Designing a nanobody against a DUF1492 protein from Holdemania

The target is a DUF1492 domain-containing protein from Holdemania, possibly just one domain of it: MNKPLKCREQEGVIRYLTQCYRKSCQRLKLHRFLTPEKKQEHKDQQQCDELTVALYESALEAMPETYREIIVREFLDESADGWFYNYYTKSTFYRLRQRAIHEFMDCLNV

The starting binder is this nanobody, numbered sequentially along the chain: EVQLVESGGGLVQAGGSLRLSCVASGITSDLFYMAWYRQPPGNERDWVATIGVAFTSYADSVKGRFTVSRDNAKNTLYLQMNSLEPEDTATYYCWDLATQIWGQGTLVTVSS

Predicted starting complex, target first:
């Protein structure tokens, strides 16, 4: 097992992986409209993108639902700043957010 | 060019049900990651539900009452809303992660 990442490093990693996930979703969405030649040229990329999506979503699916909601709202979706004030005090939210990030990284074994 | 068009909104009594649709047009045949948001009158837009390839996730306020689904053959995202409450009154929007495009919205009014 590699050295555990620090909390700030984990947040950087999840941001990067989320960007990769979004780009993989975009490429997979467009792949079906490529010519047969282009599909063959991008076959390895398609397989890589399918794996990226499967791994990211498997990590989300493995998480407790409360933590999953926090990851989705904080990293994937277009939630407004302070969305959590309807549900949590600030201190409670940031504690749960750190745990959610940790759970996500644990599900990815990083 | 991608466009998202919501429909199925309307006036419904508390305890009732509605099914919203979001039809995607343009260059897309697969809806890999889509979400529903809602904007209550006079308030900010708030997240409702998200669907990915193999997962769904819901805001706590709608869990057990709302179900998101899709039909890729029709390029359509659905939101089944059951046990509606007056607090569910809002304009509902669909959103696509890949293109970051929003629909125009469909109004849901739940009367007591």
């Amino acid at each position: 097992m590699n050295k555990p990442l620090k909390c700030r490093e984990q947040e950087g990693v999840i941001r990067y992986l989320t960007q990769c996930y979004r780009k993989s979703c975009q490429r997979l969405k467009l792949h079906r409209f490529l010519t047969p030649e282009k599909k063959q040229e991008h076959k390895d990329q398609q397989q890589c993108d399918e794996l990226t999506v499967a791994l990211y979503e498997s990590a989300l699916e493995a998480m407790p639902e409360t933590y999953r909601e926090i990851i989705v709202r904080e990293f994937l979706d277009e939630s407004a700043d302070g969305w959590f004030y309807n549900y949590y005090t600030k201190s409670t939210f940031y504690r749960l957010r750190q745990r959610a990030i940790h759970e996500f990284m644990d599900c990815l074994n990083v | 060019e991608v466009q998202l068009v919501e429909s199925g909104g309307g006036l419904v009594q508390a305890g009732g049900s509605l099914r919203l649709s979001c039809v995607a047009s343009g260059i897309t045949s697969d809806l890999f990651y889509m979400a529903w948001y809602r904007q209550p009158p006079g308030n900010e837009r708030d997240w409702v539900a998200t669907i990915g390839v193999a997962f769904t996730s819901y805001a706590d306020s709608v869990k057990g009452r709302f179900t998101v689904s899709r039909d890729n053959a029709k390029n359509t995202l659905y939101l089944q809303m059951n046990s509606l409450e007056p607090e569910d009154t809002a304009t509902y929007y669909c959103w696509d992660l890949a293109t970051q495009i929003w629909g125009q919205g469909t109004l849901v009014t739940v009367s007591s």

Every structure and binding outcome here is a prediction, with no experimental measurement behind it.

The first trial is F32W+V53N+L97E. The binder's Phe32 rests against the target's Cys25, Leu28 and Lys29, its Val53 against the target's own Val53 and Glu57, and its Leu97 against Tyr21, Arg22 and Leu76. Is predicted binding up, down or flat? Down. Glu97 gains a salt bridge to the target's Arg22 but gives up Tyr21 and Leu76, while Trp32 loses Cys25 and Asn53 keeps only a backbone hydrogen bond to Glu57. The new charge pair probably cannot repay the lost nonpolar contact.

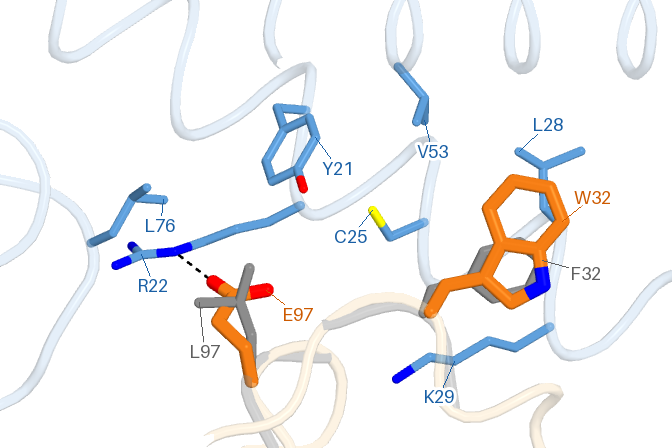
F32W and L97E near the target's Tyr21, Arg22, Cys25 and Leu28, with old side chains gray, new ones orange and target residues blue. In every panel, a dashed line is a polar contact in that particular model; the description keeps to bonds found in a majority of the models.

In the binder, Asp30 forms a salt bridge with the target's Arg32, Tyr33 touches Tyr21 and Leu76 and hydrogen-bonds to Asp77, and Ser57 grazes Arg68, Glu69 and Val72. Is D30V+Y33P+S57N predicted to hold the target more firmly than the starting design? No, far less firmly, and no reliable binding position emerges. Valine cannot pair with arginine and proline may distort the CDR1 loop, so either could contribute.

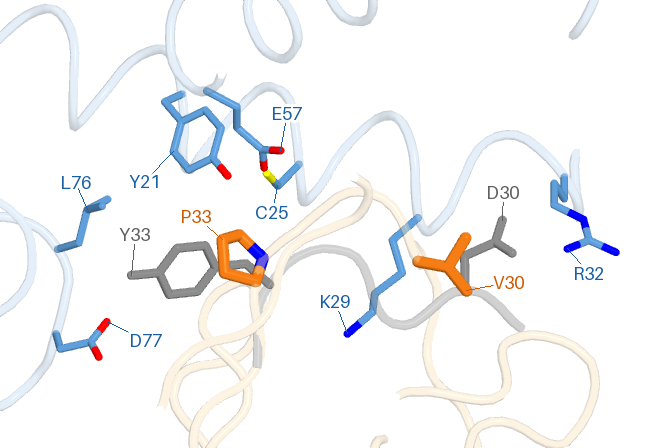
Y33P and D30V laid onto the earlier pose, near the target's Tyr21, Arg32, Leu76 and Asp77.

Does F32P+V53T, replacing the binder's contacts with the target's Cys25, Leu28 and Lys29 and with its Val53 and Glu57, push predicted affinity up or down? Down. Thr53 adds a hydrogen bond to Glu57 but leaves the target's valine, and Pro32 falls short of Leu28. The binder's Ser29 also loses its hydrogen bond to Arg32. Again, reduced nonpolar contact is a plausible cause.

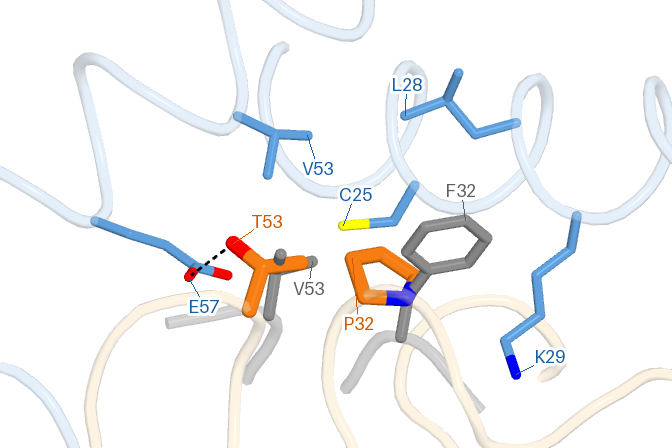
F32P and V53T near the target's Cys25, Leu28, Lys29, Val53 and Glu57.

S29Y+F32E+F55W changes the binder's Ser29, bonded to the target's Arg32, its Phe32, beside Cys25 and Leu28, and its Phe55, which lies against Glu57 and Leu60. Where does predicted binding go? Sharply down, with no dependable complex. Glutamate would put a charge on a greasy patch, and the larger rings may crowd their sites.

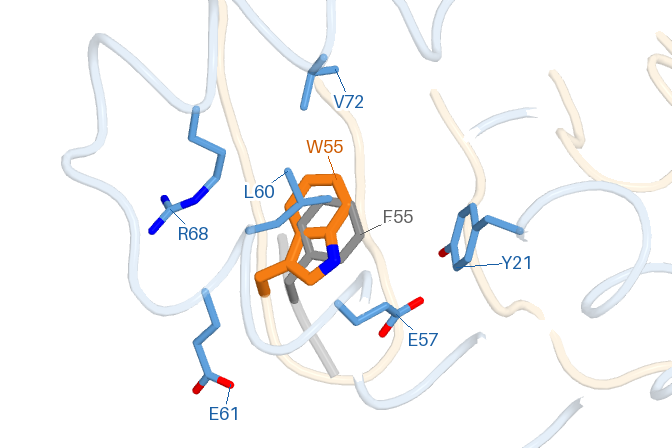
F55W near the target's Glu57, Leu60, Glu61 and Arg68.

V53L+F55G+T56P falls entirely in the binder's CDR2 loop, where Val53 and Phe55 cover the target's Val53, Glu57 and Leu60, and Thr56 brushes Glu61 and Arg68. Is the modelled grip firmer? No, much weaker, and the binder has no clear placement. Glycine removes a whole ring while proline restricts the neighboring backbone, which together could undo the loop's fit.

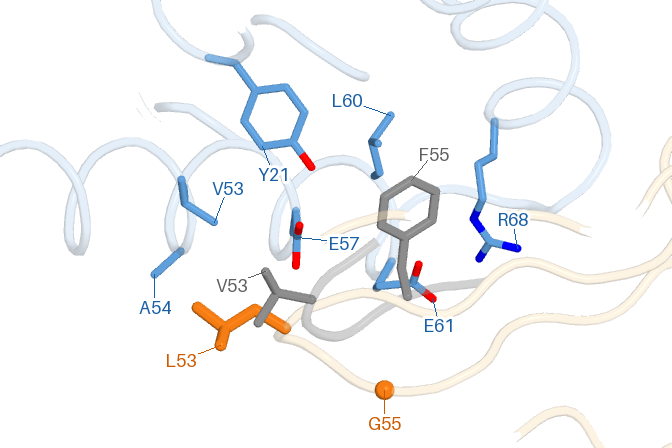
V53L and F55G near the target's Val53, Glu57 and Leu60.

The binder's Asp96, in CDR3, forms a salt bridge with the target's Lys29. Which way does predicted affinity move with F55Y+D96Y+L97A, which also alters the ring on Leu60 and the leucine on Tyr21, Arg22 and Leu76? Far down, leaving no trustworthy pose. Losing the charge pair may matter, as may burying a new hydroxyl at position 55.

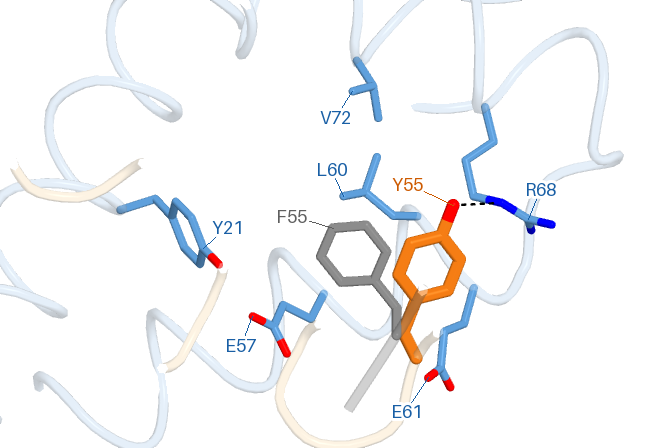
F55Y near the target's Glu57, Leu60, Glu61 and Val72.

Up, down or flat for predicted binding after F32Y+W95L+A98R? Besides Phe32 on the target's Cys25 and Leu28, this replaces the binder's Trp95, against Asp77 and Glu78, and Ala98, against Gln26. Steeply down, with no settled arrangement. Leucine offers less surface than tryptophan, and arginine would bring positive charge near the target's Arg22 and Lys29, though neither effect is isolated.

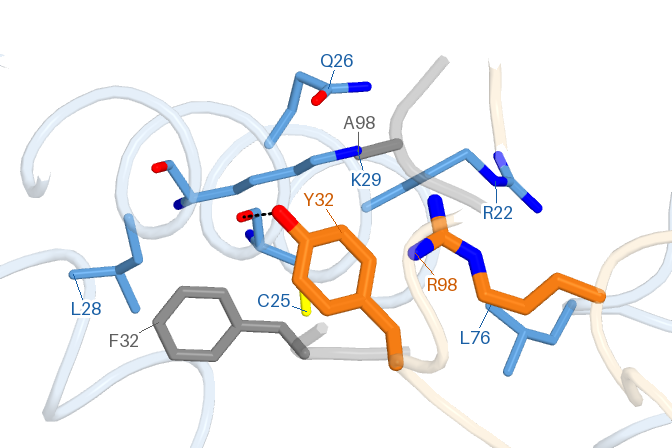
F32Y and A98R near the target's Arg22, Cys25, Gln26 and Lys29.

The binder's Ser29, Asp96 and Gln100 make polar links to the target's Arg32, Lys29 and Glu78, respectively. Does S29Q+D96Y+Q100R bind more firmly in the prediction? No, far less, and its placement is uncertain. This is another loss involving D96Y, which hints that the salt bridge to Lys29 is valuable.

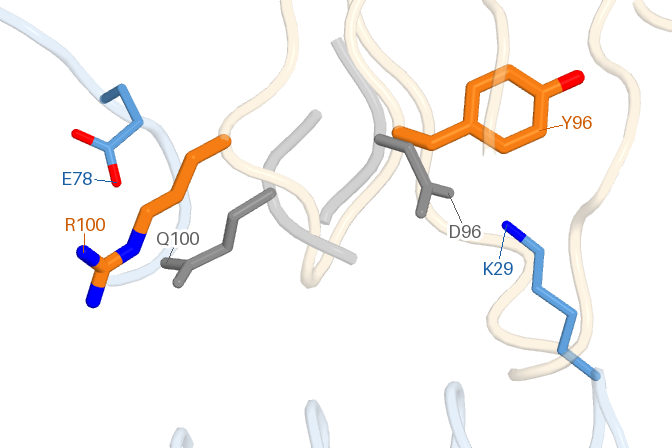
Q100R and D96Y laid onto the earlier pose, near the target's Lys29 and Glu78.

A35P+T50N+Q100R changes the binder's Ala35, just reaching the target's Asp77, Thr50, hydrogen-bonded to that same aspartate, and Gln100, bonded to Glu78. Does computed affinity rise or fall? It falls a long way, with no credible pose. Proline could disrupt the nanobody's strand at position 35, and asparagine may not reproduce the threonine's bond.

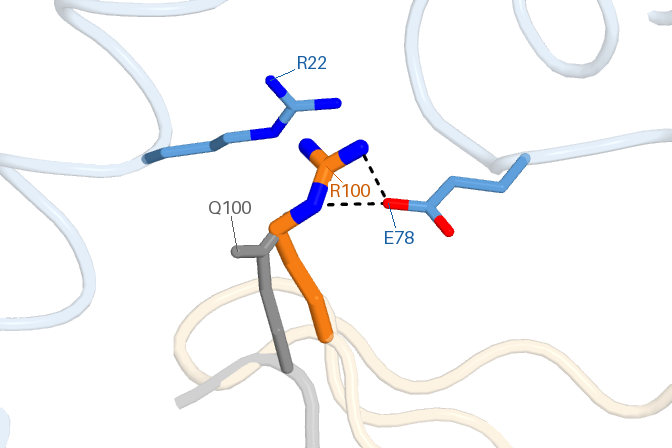
Q100R near the target's Arg22 and Glu78.

The binder's Leu31 has no lasting target contact, Phe32 still sits on the target's Cys25, Leu28 and Lys29, and Gln100 still bonds to Glu78. What happens to predicted binding after L31I+F32I+Q100R? It goes up, and these mutations carry forward. Ile32 keeps all of the ring's partners, Ile31 skims Lys29, and the binder's backbone at 28 and 29 now hydrogen-bonds to that lysine. A compact nonpolar side chain may let CDR1 settle better. Arg100 loses the Glu78 bond and approaches the like-charged Arg22, so its contacts do not explain the gain, but it is evidently tolerated here.

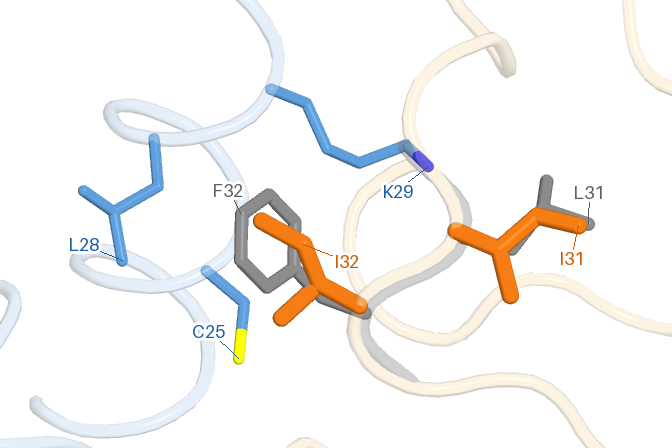
F32I and L31I near the target's Cys25, Leu28 and Lys29.

The binder's Gly52 lies at the edge of the target's Glu57, and Phe55 now covers Glu57, Leu60 and Glu61. Is G52L+F55Y expected to bind more firmly than the best design so far? No, much less, with no well-defined complex. There may be no room for a leucine at 52, or for the hydroxyl at 55.

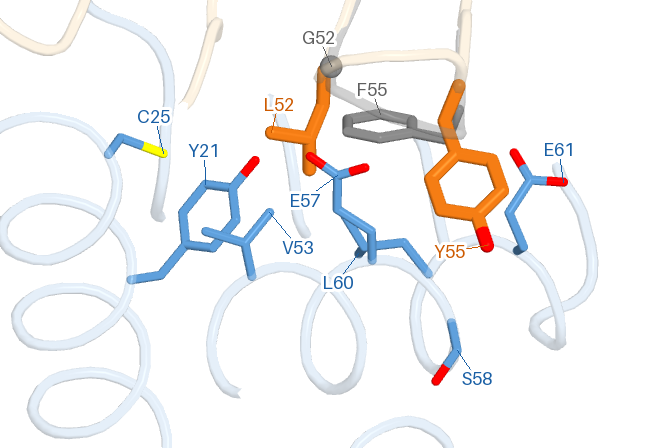
F55Y and G52L laid onto the earlier pose, near the target's Val53, Glu57, Leu60 and Glu61.

Does I32W+A54N+F55Y raise or lower predicted affinity? It replaces the binder's Ile32 on the target's Cys25, Leu28 and Lys29, Ala54 with its backbone bond to Glu57, and Phe55 on Leu60. The answer is much lower, and again the pose is unreliable. Every variant with Tyr55 has fared this way, which casts suspicion on it, although it never appears alone.

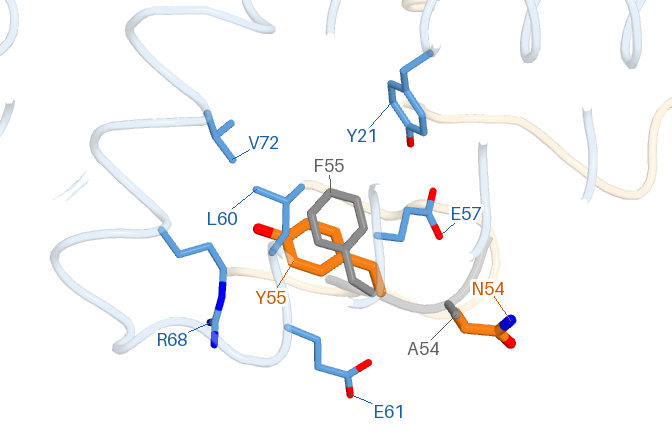
F55Y and A54N near the target's Glu57, Leu60 and Glu61.

The binder's Ser29 makes a backbone hydrogen bond to the target's Lys29, and Arg100 sits near Arg22. Is computed binding up, down or flat after S29P+R100L? Far down. Pro29 touches the target's Phe33, but the backbone bonds from 28 and 29 to Lys29 vanish, and Leu100 only grazes Glu78. Proline is rigid and lacks an amide hydrogen, which may spoil the loop's bonding. Removing the like-charge pair is not enough to compensate.

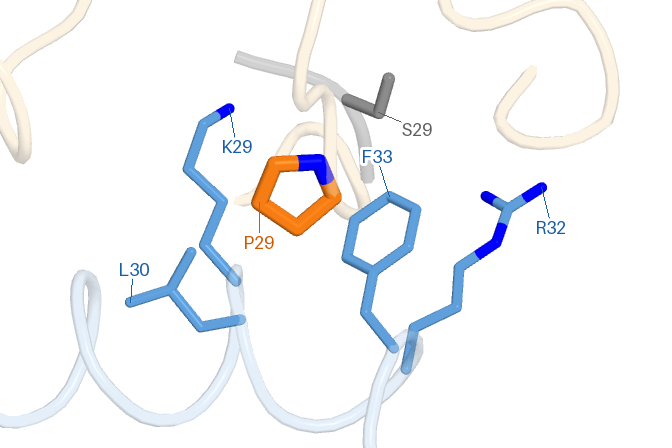
S29P near the target's Lys29, Leu30, Arg32 and Phe33.

The binder's Thr28 bonds through its backbone to the target's Lys29, while Ala98 nestles against Gln26 and Lys29. Does T28V+A98G tighten the modelled hold? No, it loosens it greatly. Val28 touches Lys29 and Leu30, but both backbone bonds to Lys29 go, and Gly98 makes only faint contact with Arg22 and Gln26. Those bonds and the alanine's methyl group seem worth more than the added surface.

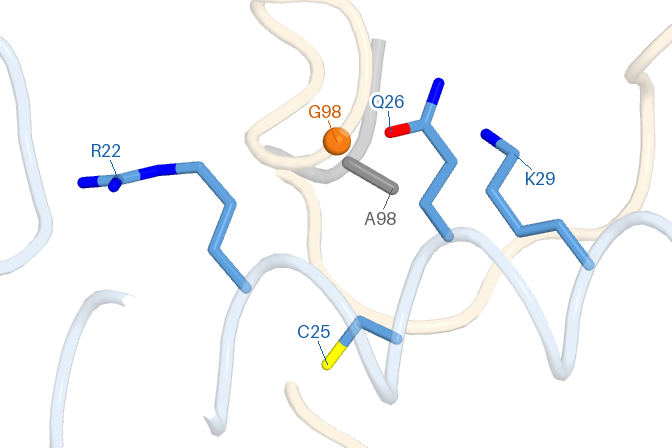
A98G near the target's Arg22, Gln26 and Lys29.

Y33L+A54S+L97G changes the binder's Tyr33, now on the target's Tyr21 and Leu76, Ala54, backbone-bonded to Glu57, and Leu97, now on Tyr21 and Arg22. Which way does predicted affinity go? Up, and this becomes the best design so far. Leu33 keeps the tyrosine's partners and adds Cys25, Ser54 adds a side-chain hydrogen bond to Glu57, and Gly97 makes a backbone bond to Arg22. Smaller residues at 33 and 97 may let the binder sit closer, though the credit cannot be divided.

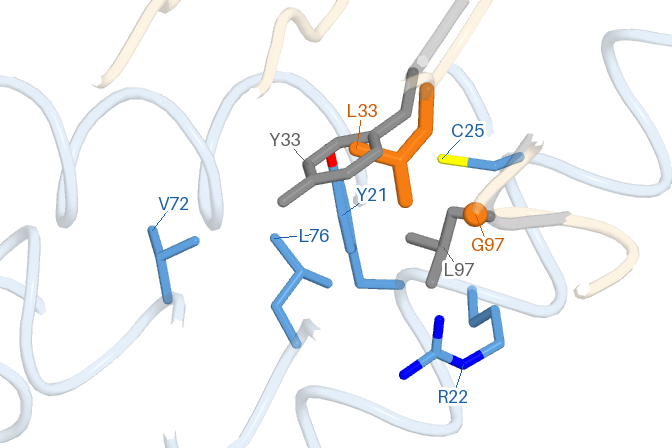
Y33L and L97G near the target's Tyr21, Arg22, Cys25 and Leu76.

The binder's Val53 touches the target's Val53 and backbone-bonds to Glu57, while its Tyr58 brushes Glu69. How does predicted binding respond to V53F+Y58L? It goes down. Both new residues keep the same partners, and the binder's Asp60 even gains a backbone bond to Glu69, so the contacts do not explain the drop.

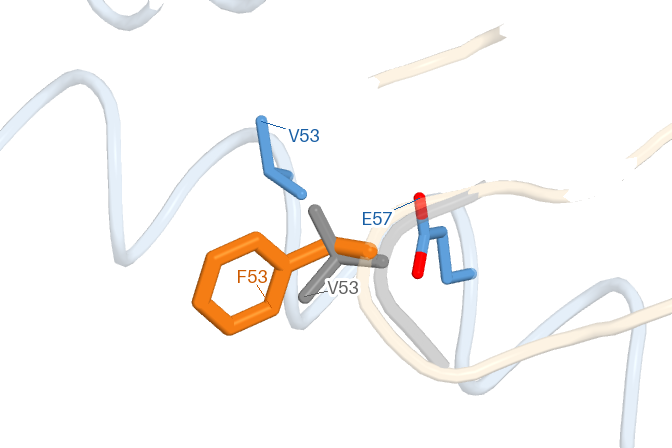
V53F near the target's Val53 and Glu57.

The binder's Thr28 now leans on the target's Lys29 and Leu30 as well as bonding to Lys29, and Ser57 skims Arg68, Glu69 and Val72. Is T28G+S57G predicted to bind more firmly than the best design so far? Yes, and both mutations are kept. Gly28 retains the backbone bond, and Gly57 has no steady contact. The binder's Phe55, however, now reaches Arg68 and Val72 and gains a backbone bond to Glu57. The extra room or flexibility at 57 may let that ring seat more fully.

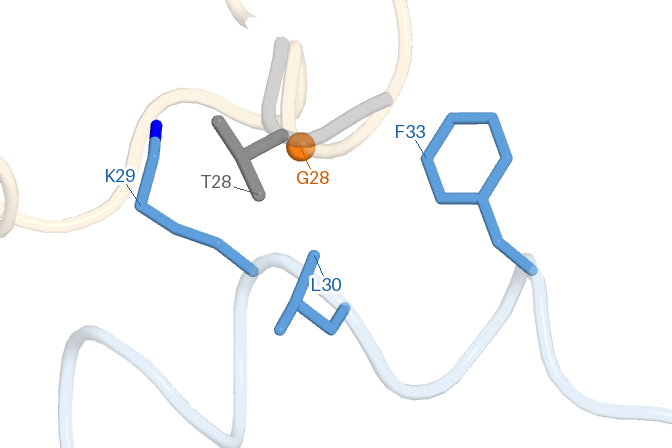
T28G near the target's Lys29, Leu30 and Phe33.

The binder's Ser29 and Thr50 hydrogen-bond to the target's Arg32 and Asp77, respectively, and Ala98 fits against Cys25, Gln26 and Lys29 with a backbone bond to Gln26. Does S29D+T50I+A98P push computed affinity up or down? Far down. Asp29 gains a salt bridge to Arg32 and Ile50 meets Val72 and Leu76, but Asp77 loses its bonds from the binder's position 50 and Trp47. Pro98 merely touches Gln26, and Gly28 loses its bond to Lys29. Leaving an interface aspartate short of partners is probably costly.

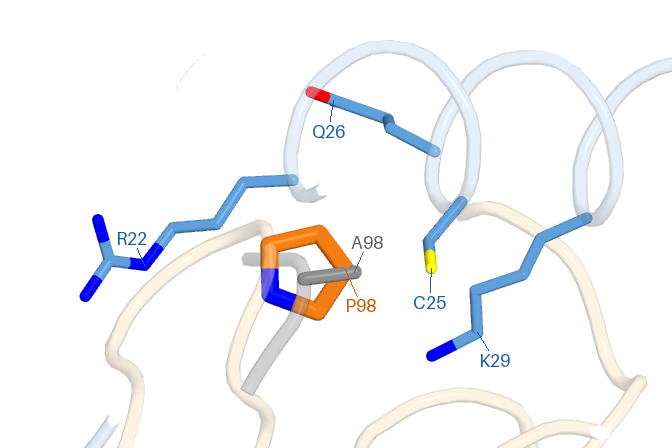
A98P near the target's Cys25, Gln26 and Lys29.

I32V+A59H+A98L alters the binder's Ile32 on the target's Cys25, Leu28 and Lys29, Ala59 at the fringe of Glu69 and Arg73, and Ala98 against Cys25, Gln26 and Lys29. Is predicted binding up, down or flat? Well down. His59 gains a hydrogen bond to the target's Tyr87, but Val32 misses Leu28 and Leu98 keeps only Cys25. The binder's Asp60 also comes near the like-charged Glu65 and Glu69, suggesting that the binder shifts into a poorer fit.

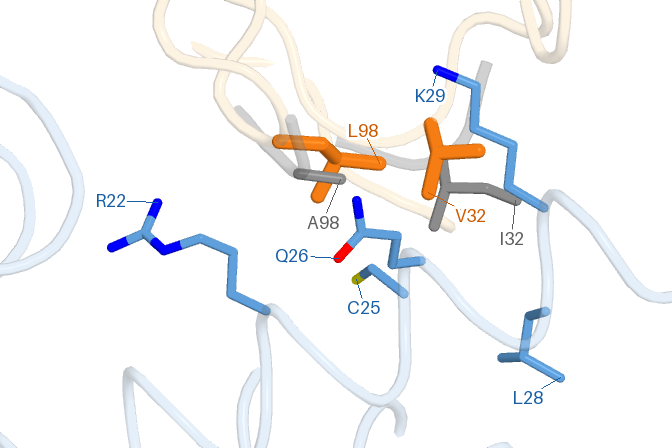
A98L and I32V near the target's Cys25, Gln26, Leu28 and Lys29.

The best design overall carries T28G+L31I+F32I+Y33L+A54S+S57G+L97G+Q100R. It is predicted to bind far better than the start, with a confidently modelled interface: EVQLVESGGGLVQAGGSLRLSCVASGIGSDIILMAWYRQPPGNERDWVATIGVSFTGYADSVKGRFTVSRDNAKNTLYLQMNSLEPEDTATYYCWDGATRIWGQGTLVTVSS

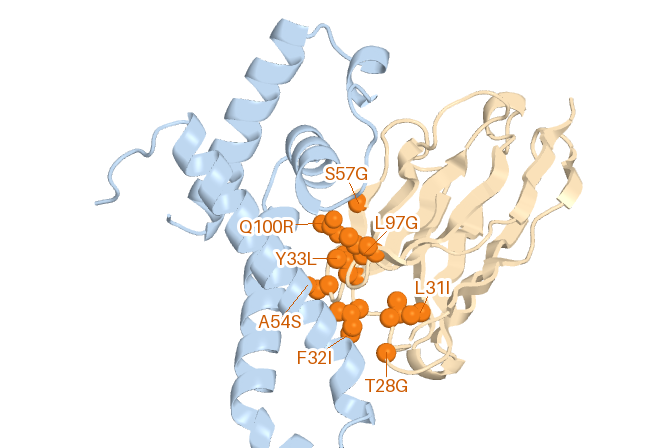
The whole final complex, with the target pale blue, the binder pale orange and side chains that differ from the start as orange spheres.

The predictions favor medium-sized nonpolar side chains at binder positions 32 and 33, with isoleucine and leucine covering the target's Tyr21, Cys25, Leu28 and Leu76. In CDR2, they favor Val53 against the target's valine, Ser54 bonded to Glu57, and Phe55 spread over Leu60, Arg68 and Val72. Small residues suit 28, 57, 97 and 98, with glycine at the first three and alanine at the last, and the backbone at 28, 97 and 98 bonds to the target's Lys29, Arg22 and Gln26.

Polar partners complete the modelled interface. The binder's Asp30, Asp96, Asp46 and Lys63 pair with the target's Arg32, Lys29, Arg73 and Glu65, respectively. Its Tyr37, Trp47 and Thr50 hydrogen-bond to Asp77, while Trp95, Trp102 and Arg100 meet Glu78, the arginine now through a salt bridge.

The predictions disfavor prolines in the binding loops, replacing the binder's Phe55, Val53, Asp96 or Ala98, and trading established hydrogen bonds or nonpolar cover for a new contact elsewhere. Since the mutations all come in groups, these preferences are inferences from combinations.